Researcher: The target is the transcriptional regulator MraZ from Hyphomonadaceae.

Target sequence: MFLSTIEGSIDARGRVLVPNSFRAALEGASKFFLYPIAEGGGCLEGGGTQLMDGYRKIFSNLHPNDVHRRANVMAIFSNGSEVSMDQAGRANLPAALLAEAGIEKELLFVGAMDRFQIWNPDRFADYRKQMAEHAANNPDALAVPFYQSLGNSGQGGQS

Starting binder: SSFFEYMFQLAMLADDEEFKRRMREFVDAFKEQFDAYDALLDSGDESEEEAFKKFYSSLSDDQADLYDDFMAAFKDFLKELLEEFGLSQ

A model of the two together, with the target as the first chain:
């Protein structure tokens, strides 16, 4: 699993060191997939072949008339790139992807369990704030199972 | 489900590897029960309260304890996240 949030930077040769824990989560593969997503004003998302096989399965199961979801999945394949790592775990990130994510030098690797994301640090800080604001303003969207659970938990068992 | 996706998005914002691991273990442990819960909601035949009541009552005592313990931890995480941005209360 990809679990950590790890700072990185683009070196003088245009490469970044992929964290050891993320390379371990890729199970010895020398390559990963990387694609842009619109989240937080733009960031990158990536993973191994298992992630991409999941997207292929999703696409094959979508109804042909579900034009928007089909287009979104197809954009992952058409806008993404396969990225190779060298023996030290350095990857040359495509310049078009870095530009989409607003990354010049400093970046964050963010673990998202079955995948990871690469962020401009300032965009990620703003995104964290946006998500916190959304959660504060939409307790029902987040909280209904949790709220009901906390109301029904051992706290309701009087001791 | 879309509920788990939202939980993952919020949990991803934590700089806490152990909490992310607990989240994944929780999702894996209750996946089938949450899939059944989501199916009840998607049918339109039951309210969220009714669907949750069936979900929770189907748990053994040990499962209910595990569920409650994780939900308390997630509530604390969410409270801390909201406090970080001055959004609590």
């Amino acid at each position: 699993m990809f679990l950590s949030t790890i700072e990185g930077s683009i070196d003088a040769r245009g490469r970044v060191l992929v964290p050891n824990s993320f390379r371990a989560a890729l199970e010895g593969a020398s390559k990963f997939f990387l694609y842009p997503i619109a989240e937080g004003g733009g960031c990158l998302e990536g993973g191994g072949t298992q992630l991409m096989d999941g997207y292929r399965k999703i696409f094959s199961n979508l109804h042909p008339n579900d034009v928007h979801r089909r287009a979104n999945v197809m954009a992952i394949f058409s806008n993404g790139s396969e990225v190779s790592m060298d023996q030290a775990g350095r990857a040359n990130l495509p310049a078009a992807l870095l530009a989409e994510a607003g990354i010049e030098k400093e970046l964050l690797f963010v673990g998202a369990m079955d995948r990871f994301q690469i962020w401009n640090p300032d965009r990620f800080a703003d995104y964290r704030k946006q998500m916190a604001e959304h959660a504060a303003n939409n307790p029902d969207a987040l909280a209904v199972p949790f709220y009901q659970s906390l109301g029904n938990s051992g706290q309701g068992g009087q001791s | 489900s879309s509920f788990f996706e939202y939980m993952f998005q919020l949990a991803m914002l934590a700089d806490d590897e152990e909490f992310k691991r607990r989240m994944r273990e929780f999702v894996d442990a209750f996946k089938e029960q949450f899939d059944a819960y989501d199916a009840l909601l998607d049918s339109g035949d039951e309210s969220e309260e009714e669907a949750f009541k069936k979900f929770y009552s189907s748990l053994s005592d040990d499962q209910a304890d595990l569920y409650d313990d994780f939900m308390a931890a997630f509530k604390d995480f969410l409270k801390e996240l909201l406090e970080e941005f001055g959004l609590s209360q």

Modeller: All structures and changes in binding discussed here are computed predictions, unconfirmed by measurement.

Researcher: What does A14Y/K20M/K75E do, in binder helices 1, 2 and 4?

Modeller: The modelled interface deteriorates sharply, with no reliable pose. Binder Lys20 normally hydrogen-bonds to the backbone of target Leu3 and Gly111, which methionine's side chain cannot do. Ala14 only grazes the target and Lys75 has no steady partner, but any of these swaps could contribute.

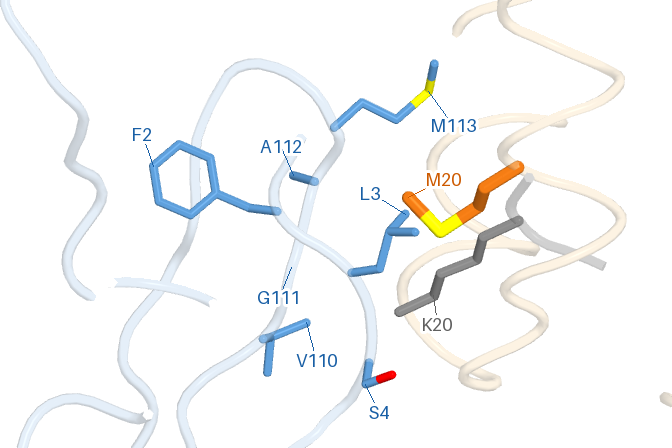
K20M near target Leu3, Gly111 and Met113, with the old side chain gray, the new one orange and target residues blue. Here and below, any dashes link polar atoms that lie close in one sampled model; a bond that most other predictions lack is treated as absent in the text.

Researcher: And L10F/R21H/A72Y, in the same helices?

Modeller: The modelled interface holds level. Binder Phe10 keeps leucine's contact with target Met131 and adds Ala135, while Tyr72 finds target Leu150. However, His21 loosens arginine's contact with target Leu3, so gains and losses may cancel.

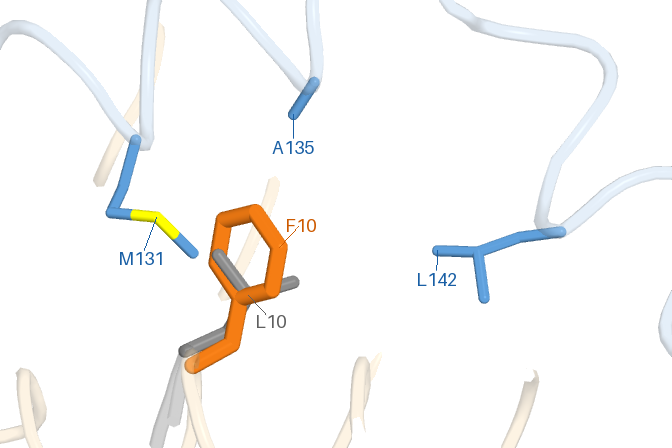
L10F beside target Met131, Ala135 and Leu142.

Researcher: What about E49L, in helix 3?

Modeller: It improves the modelled interface, giving the best design so far. The glutamate brushed target Gln148; the leucine brushes Val144, which binder Phe52 now also contacts. Removing a charge beside a nonpolar patch plausibly helps, though the direct contact is faint.

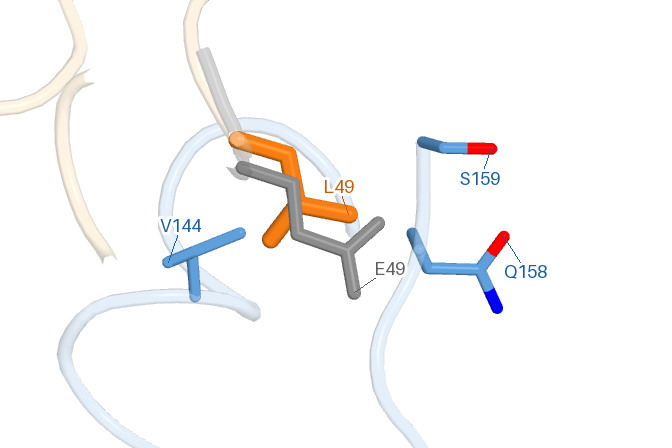
E49L near target Val144, with the old binder laid onto the new pose.

Researcher: On that design, L49M/L78F/F85Y, in helices 3 and 4?

Modeller: Here the modelled interface deteriorates badly. Binder Met49 remains peripheral, Phe78 extends from target Phe146 to Ala135 and Leu142, and Tyr85 adds a hydrogen bond to target Arg128. Binder Tyr6, meanwhile, loses its bond to the backbone of target Ala135. The larger residue 78 may crowd that region, but it isn't tested alone.

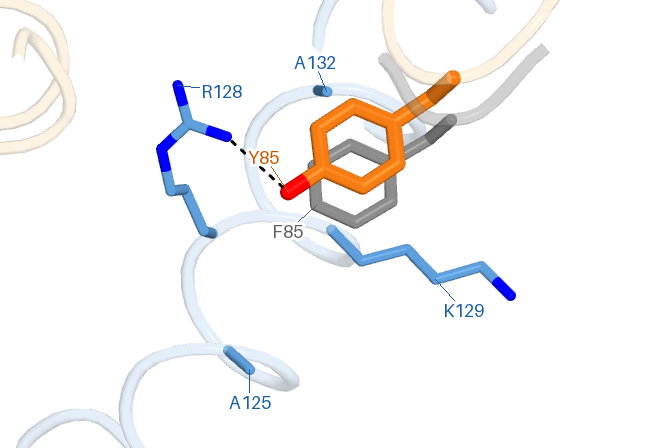
F85Y beside target Arg128, Lys129 and Ala132.

Researcher: How does Y6R/Q9N/L10H fare, all in helix 1?

Modeller: The modelled interface deteriorates greatly, and the pose shifts. Binder Tyr6 lay against target His134, Ala135, Ala141 and Leu142; arginine offers only a hydrogen bond to the Ala141 backbone. His10 puts a polar ring where leucine met target Met131, and Asn9 stays marginal. Together they probably cover this nonpolar surface less well.

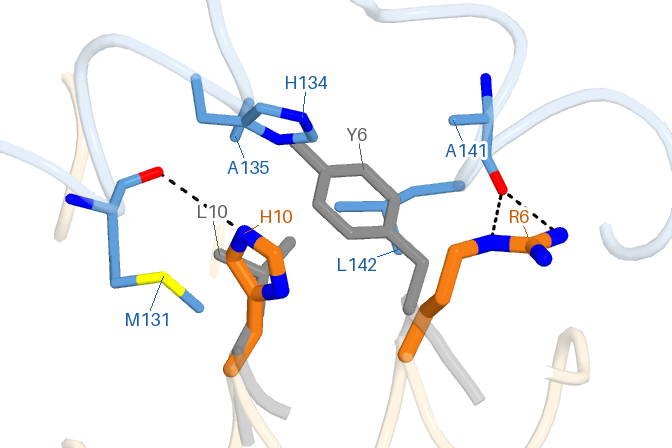
Y6R and L10H near target Met131, His134, Ala141 and Leu142.

Researcher: What happens with R24K, in helix 2?

Modeller: The modelled interface improves, and this becomes the best design so far. Arginine touched target Met1; lysine touches both Met1 and Met113. Its slimmer tip may let it settle between the methionines while retaining the charge.

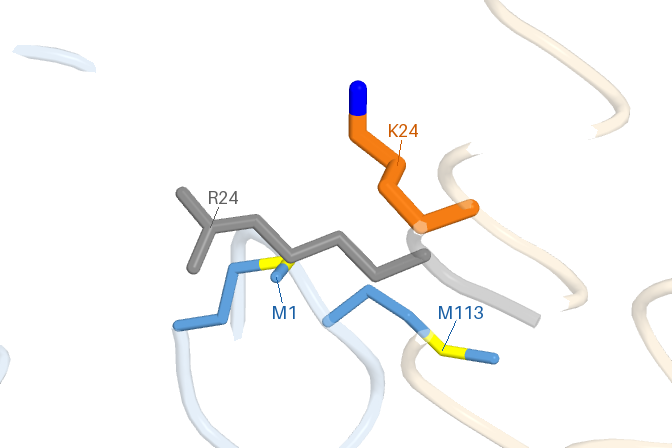
R24K beside target Met1 and Met113.

Researcher: And F3S/D68E/L81F, in helices 1 and 4?

Modeller: These swaps improve the modelled interface and are carried forward. Binder residue 3 trades contact with target Phe146 for a hydrogen bond to the Ala141 backbone and contact with Pro145. Phe81 reaches target Arg128 as well as Ala132, while Glu68 merely skims Gln148. The pose shifts, bringing binder Phe4 onto target Pro145 and binder Met7 onto target Leu142, so the benefit may lie in the overall reseating.

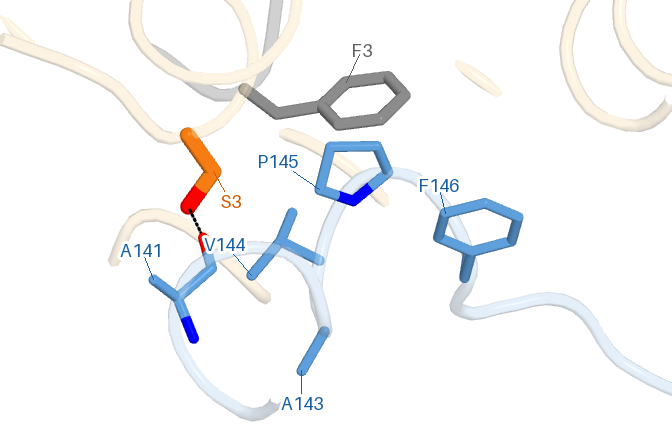
F3S near target Ala141, Pro145 and Phe146.

Researcher: What of M12L/D15P/R22L, running from helix 1 through the loop into helix 2?

Modeller: The modelled interface is essentially unchanged, so they aren't kept. Binder Leu12 covers target Ala112 and Met113 as methionine did. Pro15, like aspartate, only grazes target Thr5, and residue 22 has no steady partner either way.

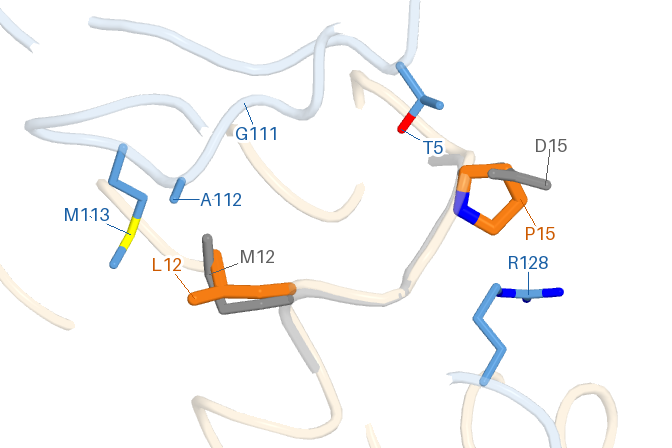
M12L and D15P near target Thr5, Ala112, Met113 and Arg128.

Researcher: And K24R/F52L/L59K, in helix 2, helix 3 and the following loop?

Modeller: With these, the modelled interface deteriorates, despite a new salt bridge from binder Arg24 to target Asp114. Leu52 still meets target Val144 and Tyr147, with less surface than phenylalanine, and residue 59 stays clear. The result fits the earlier preference for Lys24, though the lost ring could matter too.

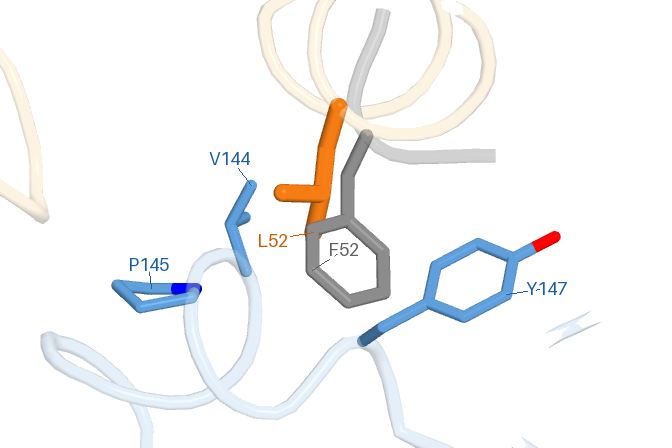
F52L beside target Val144, Pro145 and Tyr147.

Researcher: What does F85Y do alone, in helix 4?

Modeller: It leaves the modelled interface about the same. Either ring rests on target Arg128, Lys129 and Ala132. The hydroxyl bonds to Arg128, but contacts elsewhere lapse. This suggests that the earlier setback involving F85Y came from its companion swaps.

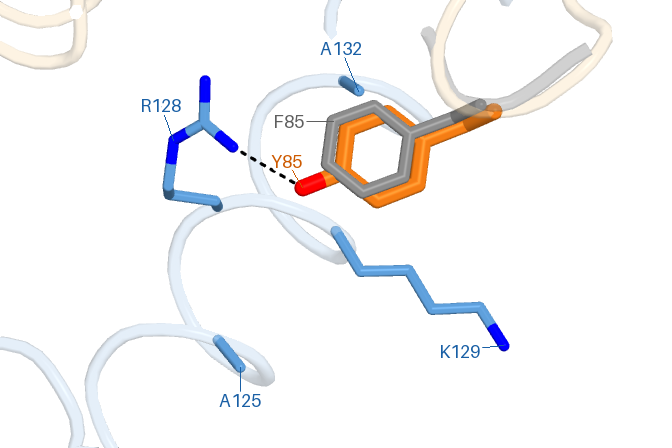
F85Y against target Arg128, Lys129 and Ala132.

Researcher: How about M12L/E18D/F77E, in helices 1, 2 and 4?

Modeller: The modelled interface improves, making this the best design so far. Binder Leu12 keeps target Ala112 but releases Met113, and residues 18 and 77 have no steady target contact before or after. Hydrogen bonds appear elsewhere: binder Gln9 to target Glu39, the binder's Ala14 backbone to target Arg128, and binder Asp15 to target Thr5. The effect seems indirect, and no single swap can be credited.

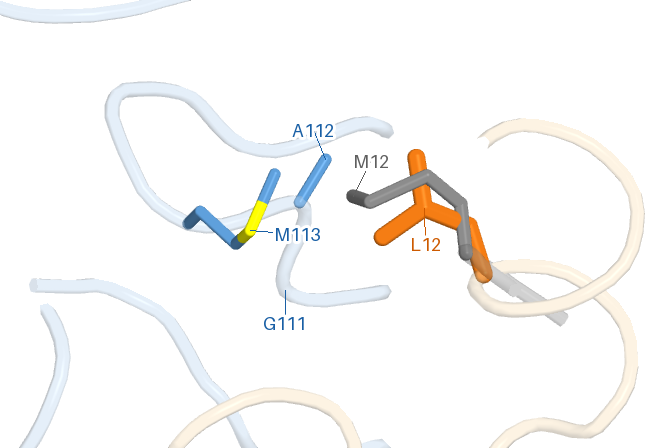
M12L near target Gly111, Ala112 and Met113.

Researcher: What about Y6R by itself, in helix 1?

Modeller: A large deterioration of the modelled interface follows. Binder Tyr6 spanned target Met131, His134, Ala141 and Leu142, hydrogen-bonding to His134 and the Ala135 backbone. Arginine engages only Ala141. The site appears to need a broad ring with a polar tip, and this loss could suffice to explain the earlier Y6R trial.

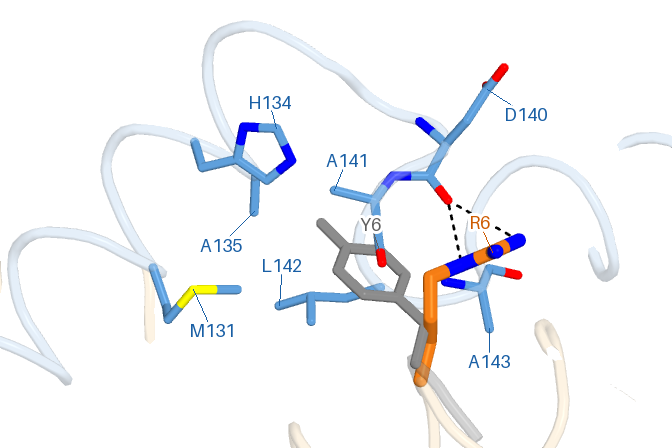
Y6R near target Met131, His134, Ala135, Ala141 and Leu142.

Researcher: And E48Y, in helix 3?

Modeller: The modelled interface deteriorates steeply. Glutamate lay against target Val144, whereas tyrosine turns to Gln148 and Gln158. Binder Lys53 loses target Tyr147, and binder Tyr56 loses target Gln148, suggesting that the bulky ring disturbs the helix's fit.

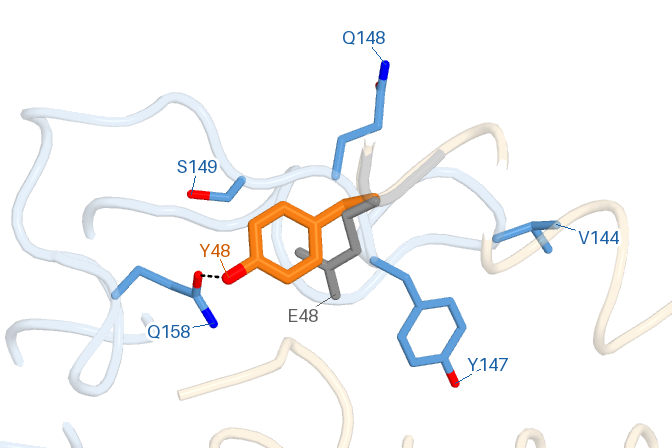
E48Y near target Val144, Gln148 and Gln158.

Researcher: What does K53F do, further along that helix?

Modeller: It makes no appreciable difference to the modelled interface. Phenylalanine retains target Tyr147 and adds Ser159. Lysine's hydrocarbon stretch apparently serves as well as a ring here.

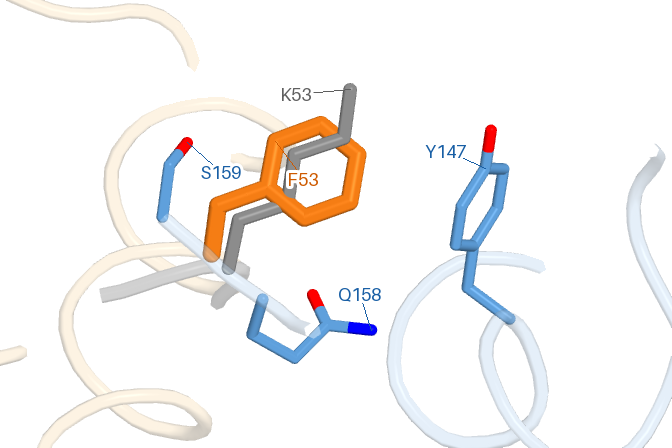
K53F beside target Tyr147 and Ser159.

Researcher: And E48N/L49M/L78W, in helices 3 and 4?

Modeller: The modelled interface deteriorates severely. Binder Asn48 largely withdraws from target Val144, while Met49 keeps target Tyr147. Trp78 presses on target Leu142, which leucine only brushed, and binder Tyr6 loses its bond to target His134. Crowding at 78 is again plausible, but both trials with a ring there also contain L49M.

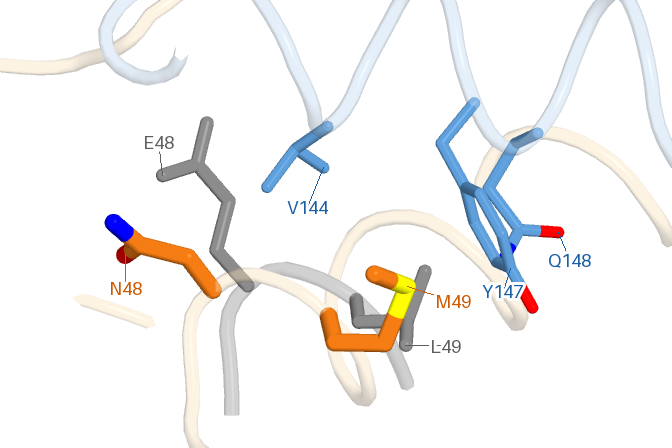
L49M and E48N near target Val144, Tyr147 and Gln148.

Researcher: What happens with E68D, restoring the starting residue in helix 4?

Modeller: The modelled interface stays much as it was. Either acid only skims target Gln148, so D68E probably contributed little to the earlier improvement.

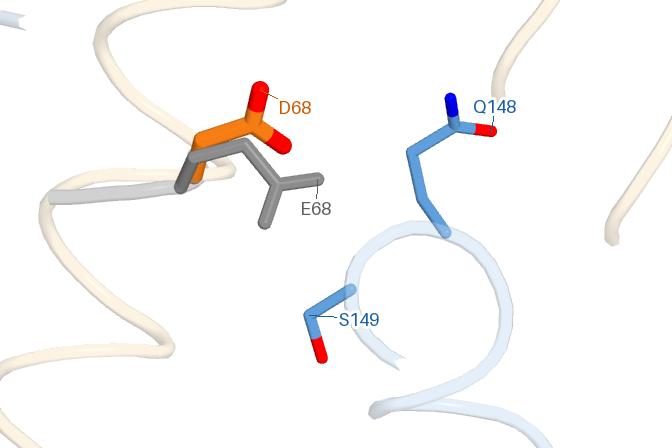
E68D near target Gln148 and Ser149.

Researcher: How does L13D/K75W/E84Q fare, in helices 1 and 4?

Modeller: The modelled interface deteriorates drastically, and no dependable pose emerges. Binder Leu13 nestled among target Phe124, Tyr127, Arg128 and Met131, where burying an aspartate should be costly. The other swaps remove Glu84's salt bridge to target Arg128 and add bulk where Lys75 met target Phe146. Their separate effects are unknown.

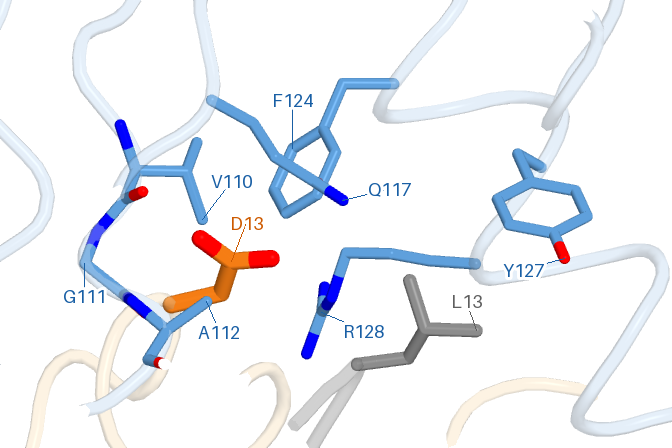
L13D near target Phe124, Tyr127 and Arg128, with the variant laid onto the earlier pose.

Researcher: And L10K/L49S/F74G, in helices 1, 3 and 4?

Modeller: There is a major deterioration of the modelled interface, again without a trustworthy pose. Binder Leu10 covered target Met131, Ala135 and Leu142; Leu49 met target Tyr147; and Phe74 lay on target Leu142 and Phe146. Substituting charged, polar or tiny residues probably strips away that nonpolar packing, and glycine may also weaken the helix.

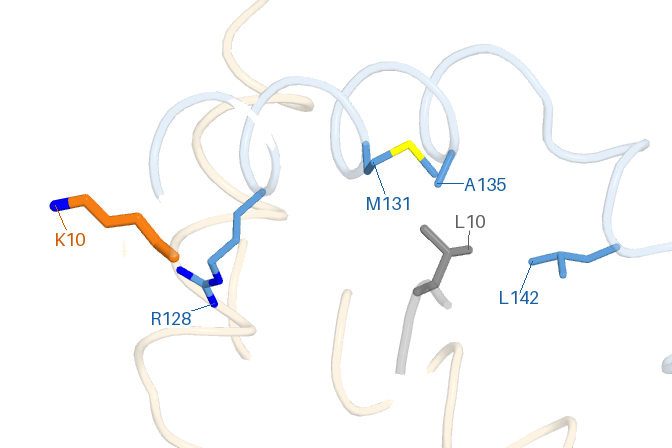
L10K near target Met131, Ala135 and Leu142, with the variant laid onto the earlier pose.

Researcher: Which design is best overall?

Modeller: The one carrying F3S/M12L/E18D/R24K/E49L/D68E/F77E/L81F. Its modelled interface is greatly improved over the start and is predicted with confidence.

Final binder: SSSFEYMFQLALLADDEDFKRRMKEFVDAFKEQFDAYDALLDSGDESELEAFKKFYSSLSDDQADLYEDFMAAFKDELKEFLEEFGLSQ

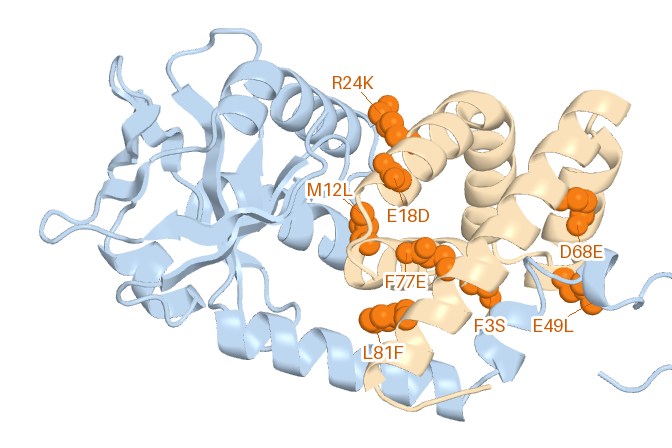
The final complex, with the target pale blue, the binder pale orange and side chains that differ from the start as orange spheres.

Researcher: So what does this target want from a binder?

Modeller: The predictions favor nonpolar coverage of the target's Phe124 to Tyr147 stretch, edged with polar contacts. Single swaps give the clearest preferences on the binder: tyrosine over arginine at 6, lysine over arginine at 24, leucine over glutamate at 49, and glutamate over tyrosine at 48.

Contacts and combined swaps suggest keeping binder residues 10, 13, 52 and 74 hydrophobic, with Lys20 bonding to the target's backbone, and Phe81, Glu84 and an aromatic residue 85 around target Arg128. Binder positions 53 and 68 tolerate the alternatives tried.

The predictions argue against bulk at 48 and, less certainly, against rings at 78 or charges at 10 and 13. They favor preserving the overall fit, since an added hydrogen bond or salt bridge does not reliably improve the modelled interface.